# Substitutions in a minibinder against a head completion protein

The target was a head completion protein from Enterobacterales, possibly a single domain of it, and the binder was a 70-residue helical miniprotein.

Target sequence: MSLGFSGKDLEYQGAKIENTGEPFWPDLDLAEFQKQRKLPTQLEGDTVVQAVLAAMSNINERLADFVSDKKAQGFAHASELLGARCGEVNQHMAQYKNAVYALAKGDLLGEIVSIARVDSSASPKGTTGDEYESATRRALLVESAQAVRGILGMGRATVEVV

Starting design: PSPEDRRRMKALVMIAEMIKYDYADAPEEIRRLIEDYLRRMQEAAARGDLREVTRLLRELIRRIEALLAQ

The predicted pose of the binder on its target:
């Protein structure tokens, strides 16, 4: 099955990314990623998939203790956790997706800037987009970390019924 | 343009597209500046002019920074 990327279209139907590494968390979706985190229209689908897979692995590792604790409490899937809901997606699932997609976009930006820099031999620092990339990537990484911390706070301190 | 040059120009245009999305809520002047530069970068990339694509992105970033400093 080939992956193509046009930024908004049917080519990504069935491009579900299964969370086999930690089934407690929901599967992810390339079309959902594009909707939530506007991506460049010419970005190759394989590159996007690899970025999401790497981000999933990272976030799953950061949340491993939280998941272990919730499984010990008898929960099998994040959808079973209490909290605010938006349709079929509860607060935990929404923050998980936010954490993964923000990290993936930050890593994609880093790769894009690296490709652009290859031609910057005239500048010792490599320069095109460098200042933009540094600030923007940092903001995305912070957003991902904040989403992780939000999930962890929900599990430790939150009494949903008051 | 070489295959590598095409990849580089594509990457430079992608950076400008990400800038456009990041500044979607910025003042109209900044949003219009980004749109103008993105269009000009795409036209230069279609001509295979890597030097011009690179120059336009650097100039765009510098001008955004200047407008935000006002």
């Amino acid at each position: 099955m080939s992956l193509g990327f046009s930024g908004k279209d049917l080519e990504y139907q069935g491009a579900k990314i299964e969370n086999t590494g930690e089934p407690f968390w929901p599967d992810l979706d390339l079309a959902e990623f594009q909707k939530q985190r506007k991506l460049p229209t010419q970005l190759e689908g394989d590159t996007v998939v690899q970025a999401v897979l790497a981000a999933m692995s990272n976030i799953n590792e950061r949340l491993a203790d939280f998941v272990s604790d919730k499984k010990a409490q008898g929960f099998a899937h994040a959808s079973e956790l209490l909290g605010a809901r938006c349709g079929e997606v509860n607060q935990h699932m929404a923050q998980y997706k936010n954490a993964v997609y923000a990290l993936a976009k930050g890593d994609l930006l880093g790769e894009i800037v690296s490709i652009a820099r290859v031609d910057s031999s005239a500048s010792p620092k490599g320069t095109t987009g460098d200042e933009y990339e540094s600030a923007t990537r940092r903001a995305l990484l912070v957003e991902s970390a904040q989403a992780v911390r939000g999930i962890l706070g929900m599990g430790r301190a939150t009494v949903e019924v008051v | 343009p070489s295959p590598e040059d095409r990849r580089r120009m594509k990457a430079l245009v992608m950076i400008a597209e990400m800038i456009k999305y990041d500044y979607a809520d910025a003042p109209e002047e900044i949003r219009r500046l980004i749109e103008d530069y993105l269009r000009r970068m795409q036209e230069a990339a279609a001509r295979g002019d890597l030097r011009e694509v690179t120059r336009l992105l650097r100039e765009l970033i510098r001008r955004i920074e200047a407008l935000l400093a006002q």

The binder's first helix made most of the contacts. Its Ala11, Met14, Ile15 and Met18 lay along a largely hydrophobic target surface including Pro40, Leu43, Leu109 and Ile112, while its third helix reached the target around Tyr132.

All structures and effects on binding here came from computational prediction, not measurement. Each design was compared with the reference, the best design so far.

## 1. E65F

The binder's Glu65, on helix 3, sat near a like charge, the target's Glu131. With phenylalanine there, the modelled interface was essentially unchanged. The ring packed against Glu131 and Tyr132, but trading the repulsion for packing brought no clear gain, and the substitution was dropped.

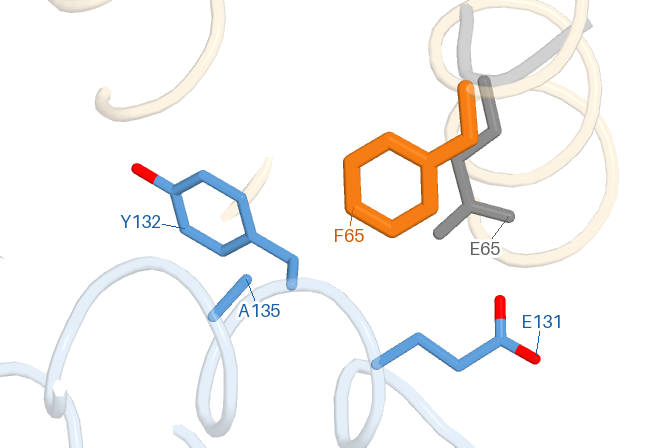
E65F by target Glu131 and Tyr132, with the old side chain gray, the new one orange and target residues blue. Throughout, dashed lines are the polar contacts of just the one model drawn; the discussion ignores those that don't recur across predictions.

## 2. D22F

Asp22 of the binder hydrogen-bonded to the target's Tyr132. Swapping it for phenylalanine made the modelled interface deteriorate. The binder could no longer be placed reliably, so any explanation is tentative, but a bulky ring may be unwelcome at this polar spot.

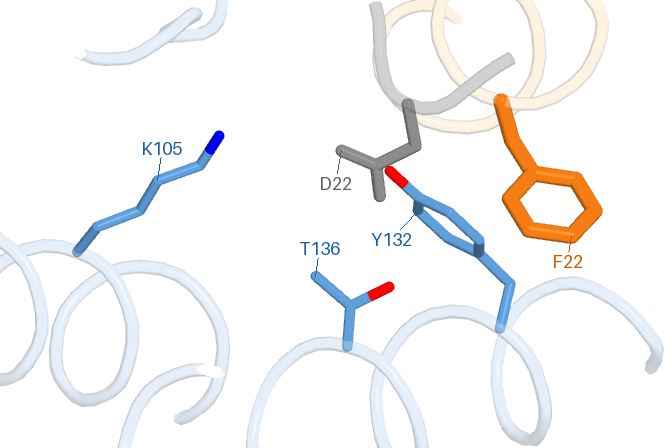
D22F with target Lys105, Tyr132 and Thr136.

## 3. R8K + A11E

The binder's Arg8 rested on target Val118 and Asp119, and its Ala11 on Ile112, Ile115 and Ala116. The modelled interface deteriorated sharply, leaving the binding position uncertain. Forcing a charged glutamate against hydrophobic residues seems the likelier cause, although the substitutions were not separated here.

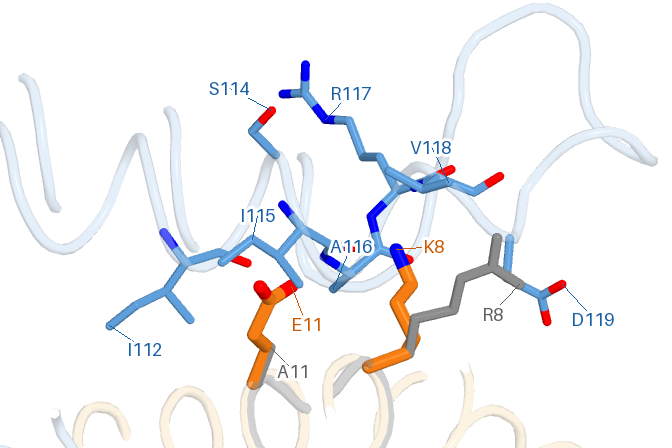
R8K + A11E laid onto the earlier pose, near target Ile112, Ile115, Ala116 and Val118.

## 4. Y21N

Tyr21 of the binder leaned on the target's loop at Lys38 and Leu39. Asparagine improved the modelled interface, and this design became the reference. Asn21 hydrogen-bonded to the backbone of Lys38, and salt bridges appeared from binder Asp22 to target Lys105 and from binder Asp25 to Lys38. The smaller side chain probably let these polar partners meet.

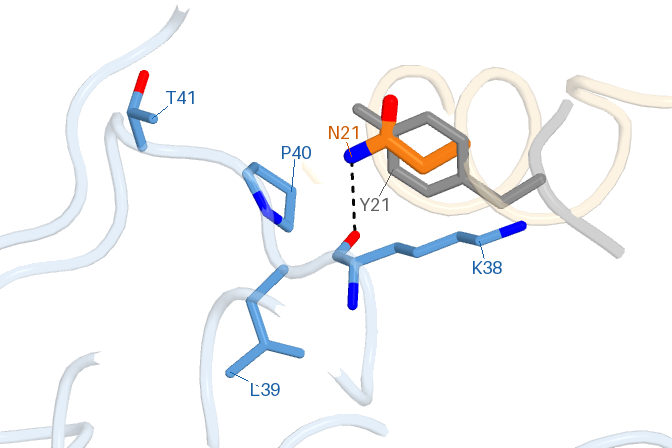
Y21N beside target Lys38, Leu39 and Pro40.

## 5. N21D

Aspartate replaced the binder's Asn21, which hydrogen-bonded to the target's Lys38 backbone. A large deterioration of the modelled interface followed. Asp21 still touched Lys38, but the hydrogen bond and Asp25's salt bridge were gone. Asparagine's amide can donate a hydrogen to a backbone carbonyl and a charged aspartate cannot, which may explain the difference.

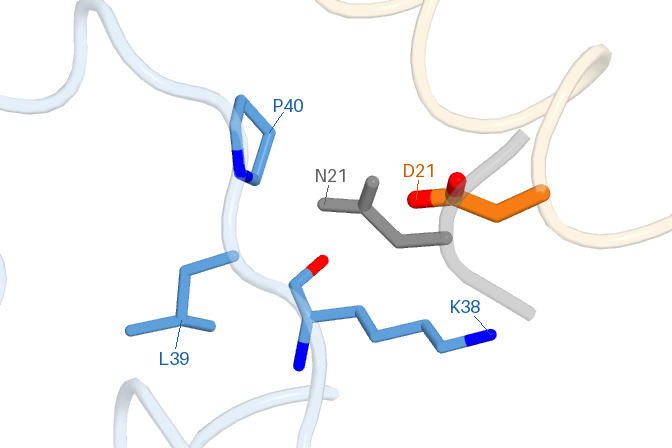
N21D beside target Lys38, Leu39 and Pro40.

## 6. M14I + N21S

The binder's Met14 touched target Pro40, Gln42, Leu43 and Ile112, while Asn21 held the Lys38 backbone. Together, these substitutions made the modelled interface deteriorate. Ser21 kept the hydrogen bond, whereas Ile14 lost Pro40 and Gln42. That suggests methionine's reach mattered, though serine may share the blame.

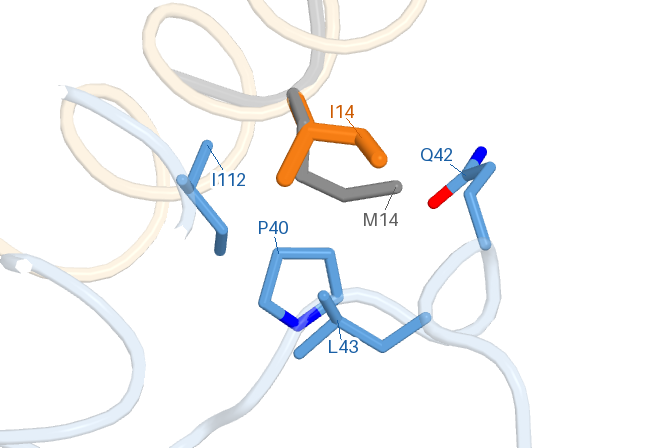
M14I among target Pro40, Gln42, Leu43 and Ile112.

## 7. E4H + L57G

Binder Glu4 only grazed target Val118 and Asp119, and Leu57 lay against Thr128. The modelled interface held level, so the reference stayed. Neither new residue kept a lasting contact, and binder Arg58 took over at Thr128. Asp22's hydrogen bond and Asp25's salt bridge also disappeared, suggesting that neither was indispensable.

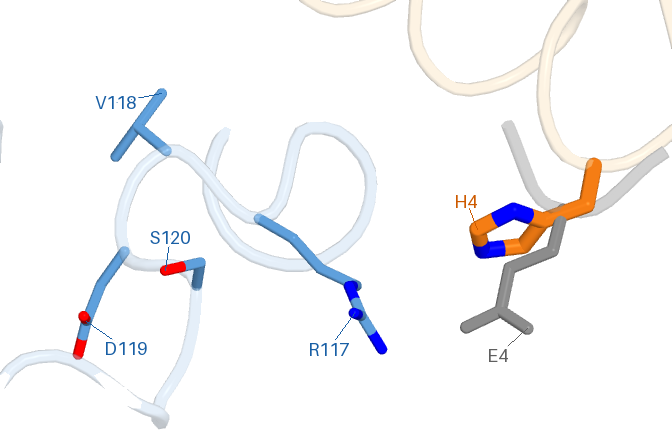
E4H near target Val118 and Asp119.

## 8. I15Y

Ile15 of the binder nestled against target Ile112, Val113 and Tyr132. With tyrosine, the modelled interface deteriorated. The ring reached Leu109 but left Tyr132, and the binder shifted, separating its Ala11 from Ala116 and its Asp22 from Tyr132. Tyrosine was probably too large for this space.

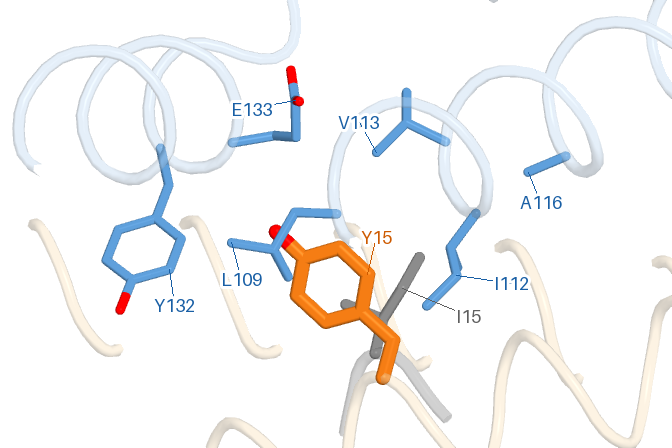
I15Y among target Leu109, Ile112, Val113 and Tyr132.

## 9. E17L

In the reference, binder Glu17 touched target Pro40 and hydrogen-bonded to Gln42. The modelled interface improved with leucine, which joined Y21N in the new reference. Leu17 packed on both residues, and binder Arg58 and Ile61 gained contact with Thr128. Nonpolar packing against the proline was apparently worth more than the hydrogen bond.

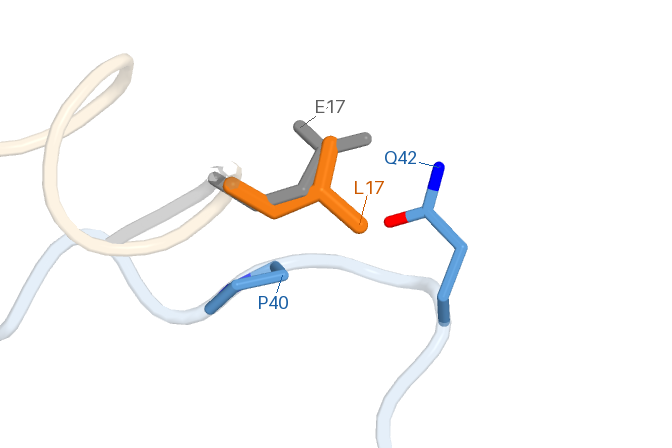
E17L against target Pro40 and Gln42.

## 10. R8Y

The binder's Arg8 lay against target Val118. Tyrosine there caused the modelled interface to deteriorate severely. Yet it hydrogen-bonded to the Ala116 backbone and packed on Ala116, Asp119 and Ser120, so the contacts do not explain the loss.

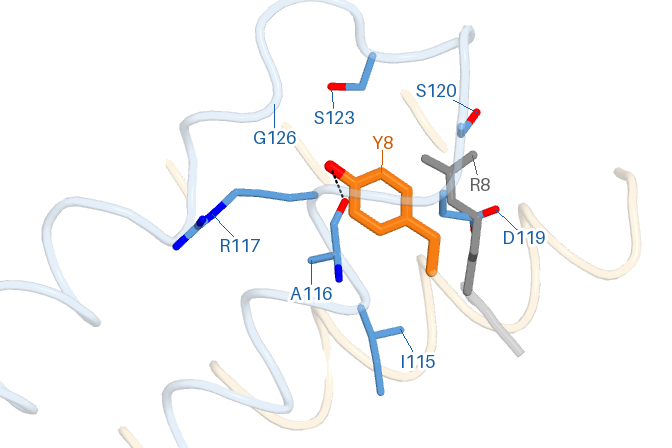
R8Y near target Ala116, Asp119 and Ser120.

## 11. E65L

Binder Glu65, still facing the target's Glu131, became leucine. This made no appreciable difference to the modelled interface and was not kept. Leu65 packed on Glu131, while binder Leu57 replaced Ile61 at Thr128. Again, removing the like charge was not enough.

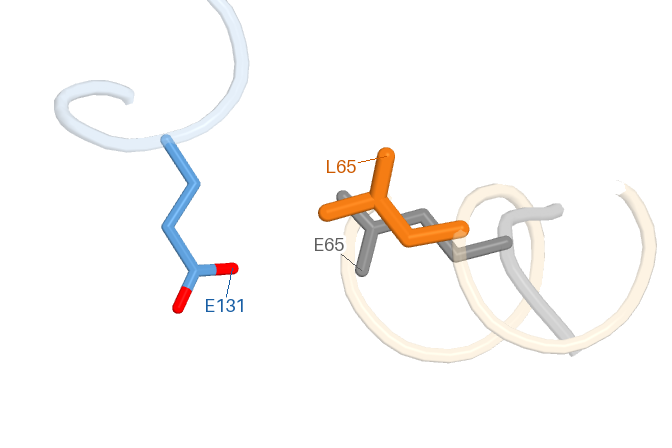
E65L next to target Glu131.

## 12. M18F + Y23L

The binder's Met18 touched target Pro40, Lys105 and Leu109, while Tyr23 had no persistent partner. The modelled interface stayed about as it was, as did the reference. Phe18 additionally reached Leu43 and Ile112, and Leu23 remained out of contact. There seemed to be room for a ring at position 18.

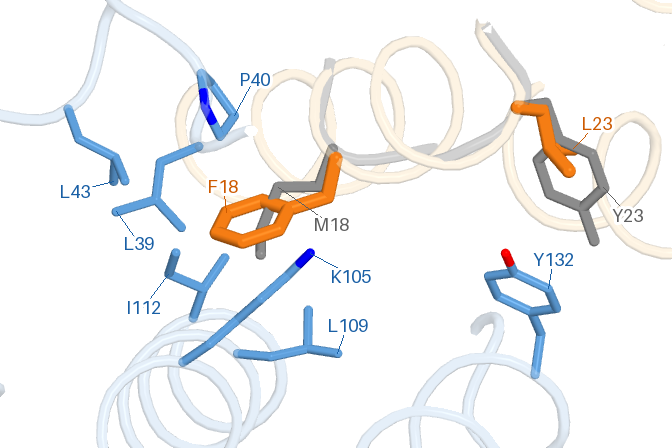
M18F + Y23L, with target Pro40, Leu43, Lys105, Leu109 and Ile112.

## 13. L17Q

Glutamine replaced binder Leu17, which covered target Pro40 and Gln42. The modelled interface deteriorated. Gln17 retained only Pro40, and binder Ile61 lost Thr128. Since neutral glutamine, like glutamate, trailed leucine, the position probably rewarded hydrophobicity beyond the mere absence of charge.

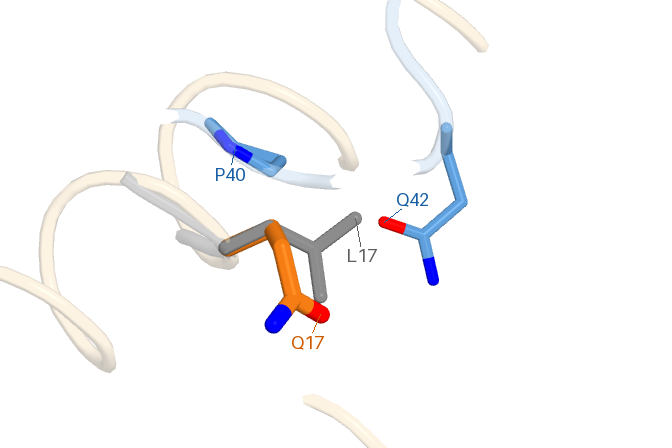
L17Q against target Pro40 and Gln42.

## 14. K10F + L17F

Binder Lys10 had no stable contact in the reference, and Leu17 sat on target Pro40 and Gln42. With phenylalanine at both positions, the modelled interface deteriorated greatly. Both rings touched Gln42 and Phe17 kept Pro40, but binder Met14 lost Ile112, Asp25 its salt bridge and Arg58 its contact with Thr128. The rings may have crowded the target's loop, though neither was tested alone.

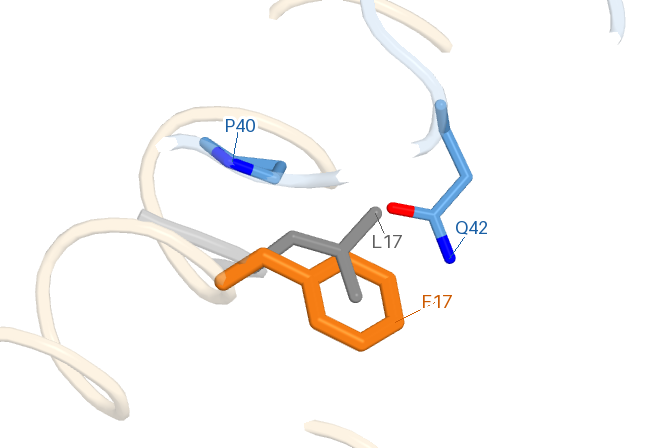
L17F against target Pro40 and Gln42.

## 15. I64V + E65F

The binder's Ile64 made no sustained target contact, and Glu65 remained near target Glu131. This pair improved the modelled interface and entered the reference alongside Y21N and E17L. Phe65 packed on Glu131 and Tyr132, while Val64 stayed off the target. E65F alone had been neutral in the starting design, so the gain may have depended on Val64, the intervening substitutions, or both.

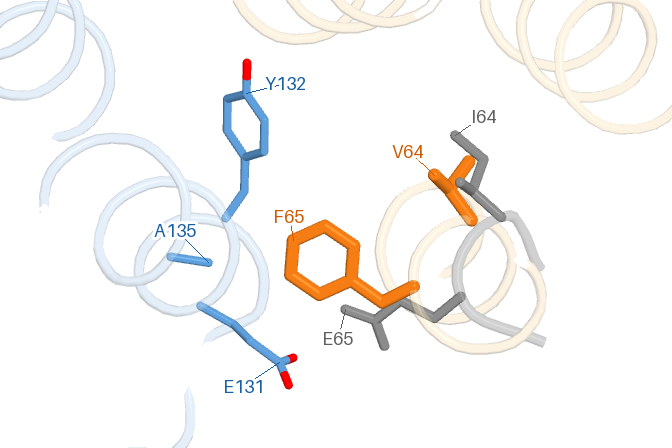
I64V + E65F near target Glu131, Tyr132 and Ala135.

## 16. A11L

Ala11 of the binder fitted against target Ile115 and Ala116. Enlarging it to leucine led the modelled interface to deteriorate. Leu11 touched Ile112 and Ile115 but not Ala116, and binder Met14 lost Ile112. Together with the design containing A11E, this suggests little room for a larger side chain.

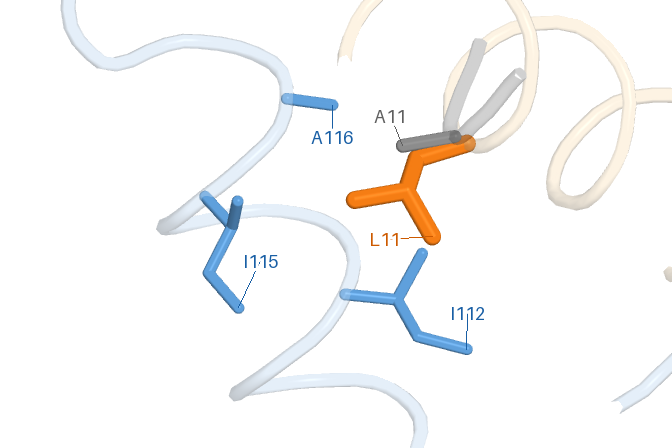
A11L against target Ile112, Ile115 and Ala116.

## 17. R8K + M18F

Binder Arg8 now only brushed the target from Ile115 to Val118, and Met18 lay on Pro40, Lys105 and Leu109. The modelled interface was little changed, and neither substitution was retained. Lys8 was just as peripheral, while Phe18 added Leu39, Leu43, Ile112 and Tyr132. Tolerance of lysine here further implicated A11E in design 3.

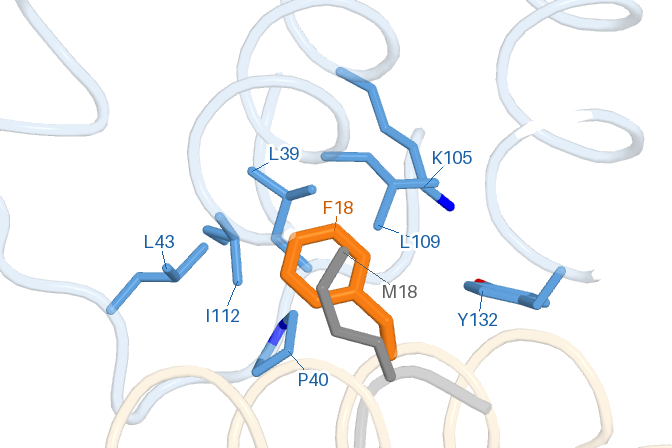
M18F among target Leu39, Pro40, Leu43, Leu109, Ile112 and Tyr132.

## 18. M18F

Phenylalanine alone replaced binder Met18, the neighbour of target Pro40, Lys105 and Leu109. The modelled interface remained comparable to that of the reference, which stood. Phe18 again added Leu43 and Ile112, but methionine apparently filled the site well enough already.

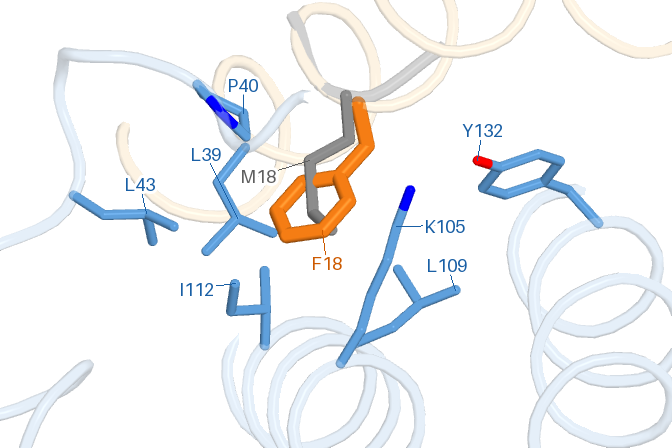
M18F among target Pro40, Leu43, Lys105, Leu109 and Ile112.

## What the target wants from a binder

The best was design 15, carrying Y21N + E17L + I64V + E65F. Its modelled interface was confidently predicted and greatly improved over the start.

Final design: PSPEDRRRMKALVMIALMIKNDYADAPEEIRRLIEDYLRRMQEAAARGDLREVTRLLRELIRRVFALLAQ

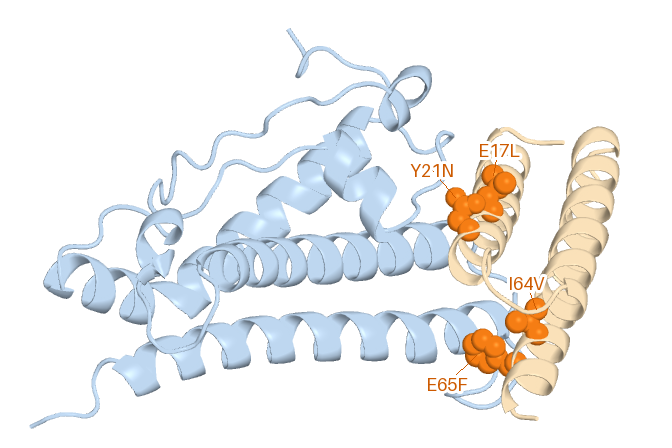
The final complex, with the target pale blue, the binder pale orange and side chains that differ from the start as orange spheres.

The predictions favor a closely fitted hydrophobic face on the binder's first helix: a small residue at 11 against target Ile115 and Ala116, isoleucine at 15 against Ile112, Val113 and Tyr132, leucine at 17 over Pro40, and probably a long, flexible methionine at 14. Position 18 accepted methionine or phenylalanine.

Beyond that face, they favor polar residues: a small hydrogen-bond donor at binder position 21 for the target's Lys38 backbone, and aspartate at 22 near Lys105 and Tyr132. On helix 3, they support phenylalanine at 65 against Glu131 and Tyr132, though it helped only in a design that also carried Val64, Asn21 and Leu17.

They argue against bulk or charge at binder position 11, aromatic rings at 8, 15 or 22, paired rings at 10 and 17, glutamate or glutamine at 17, and aspartate at 21. Additional contacts did not by themselves improve predicted binding.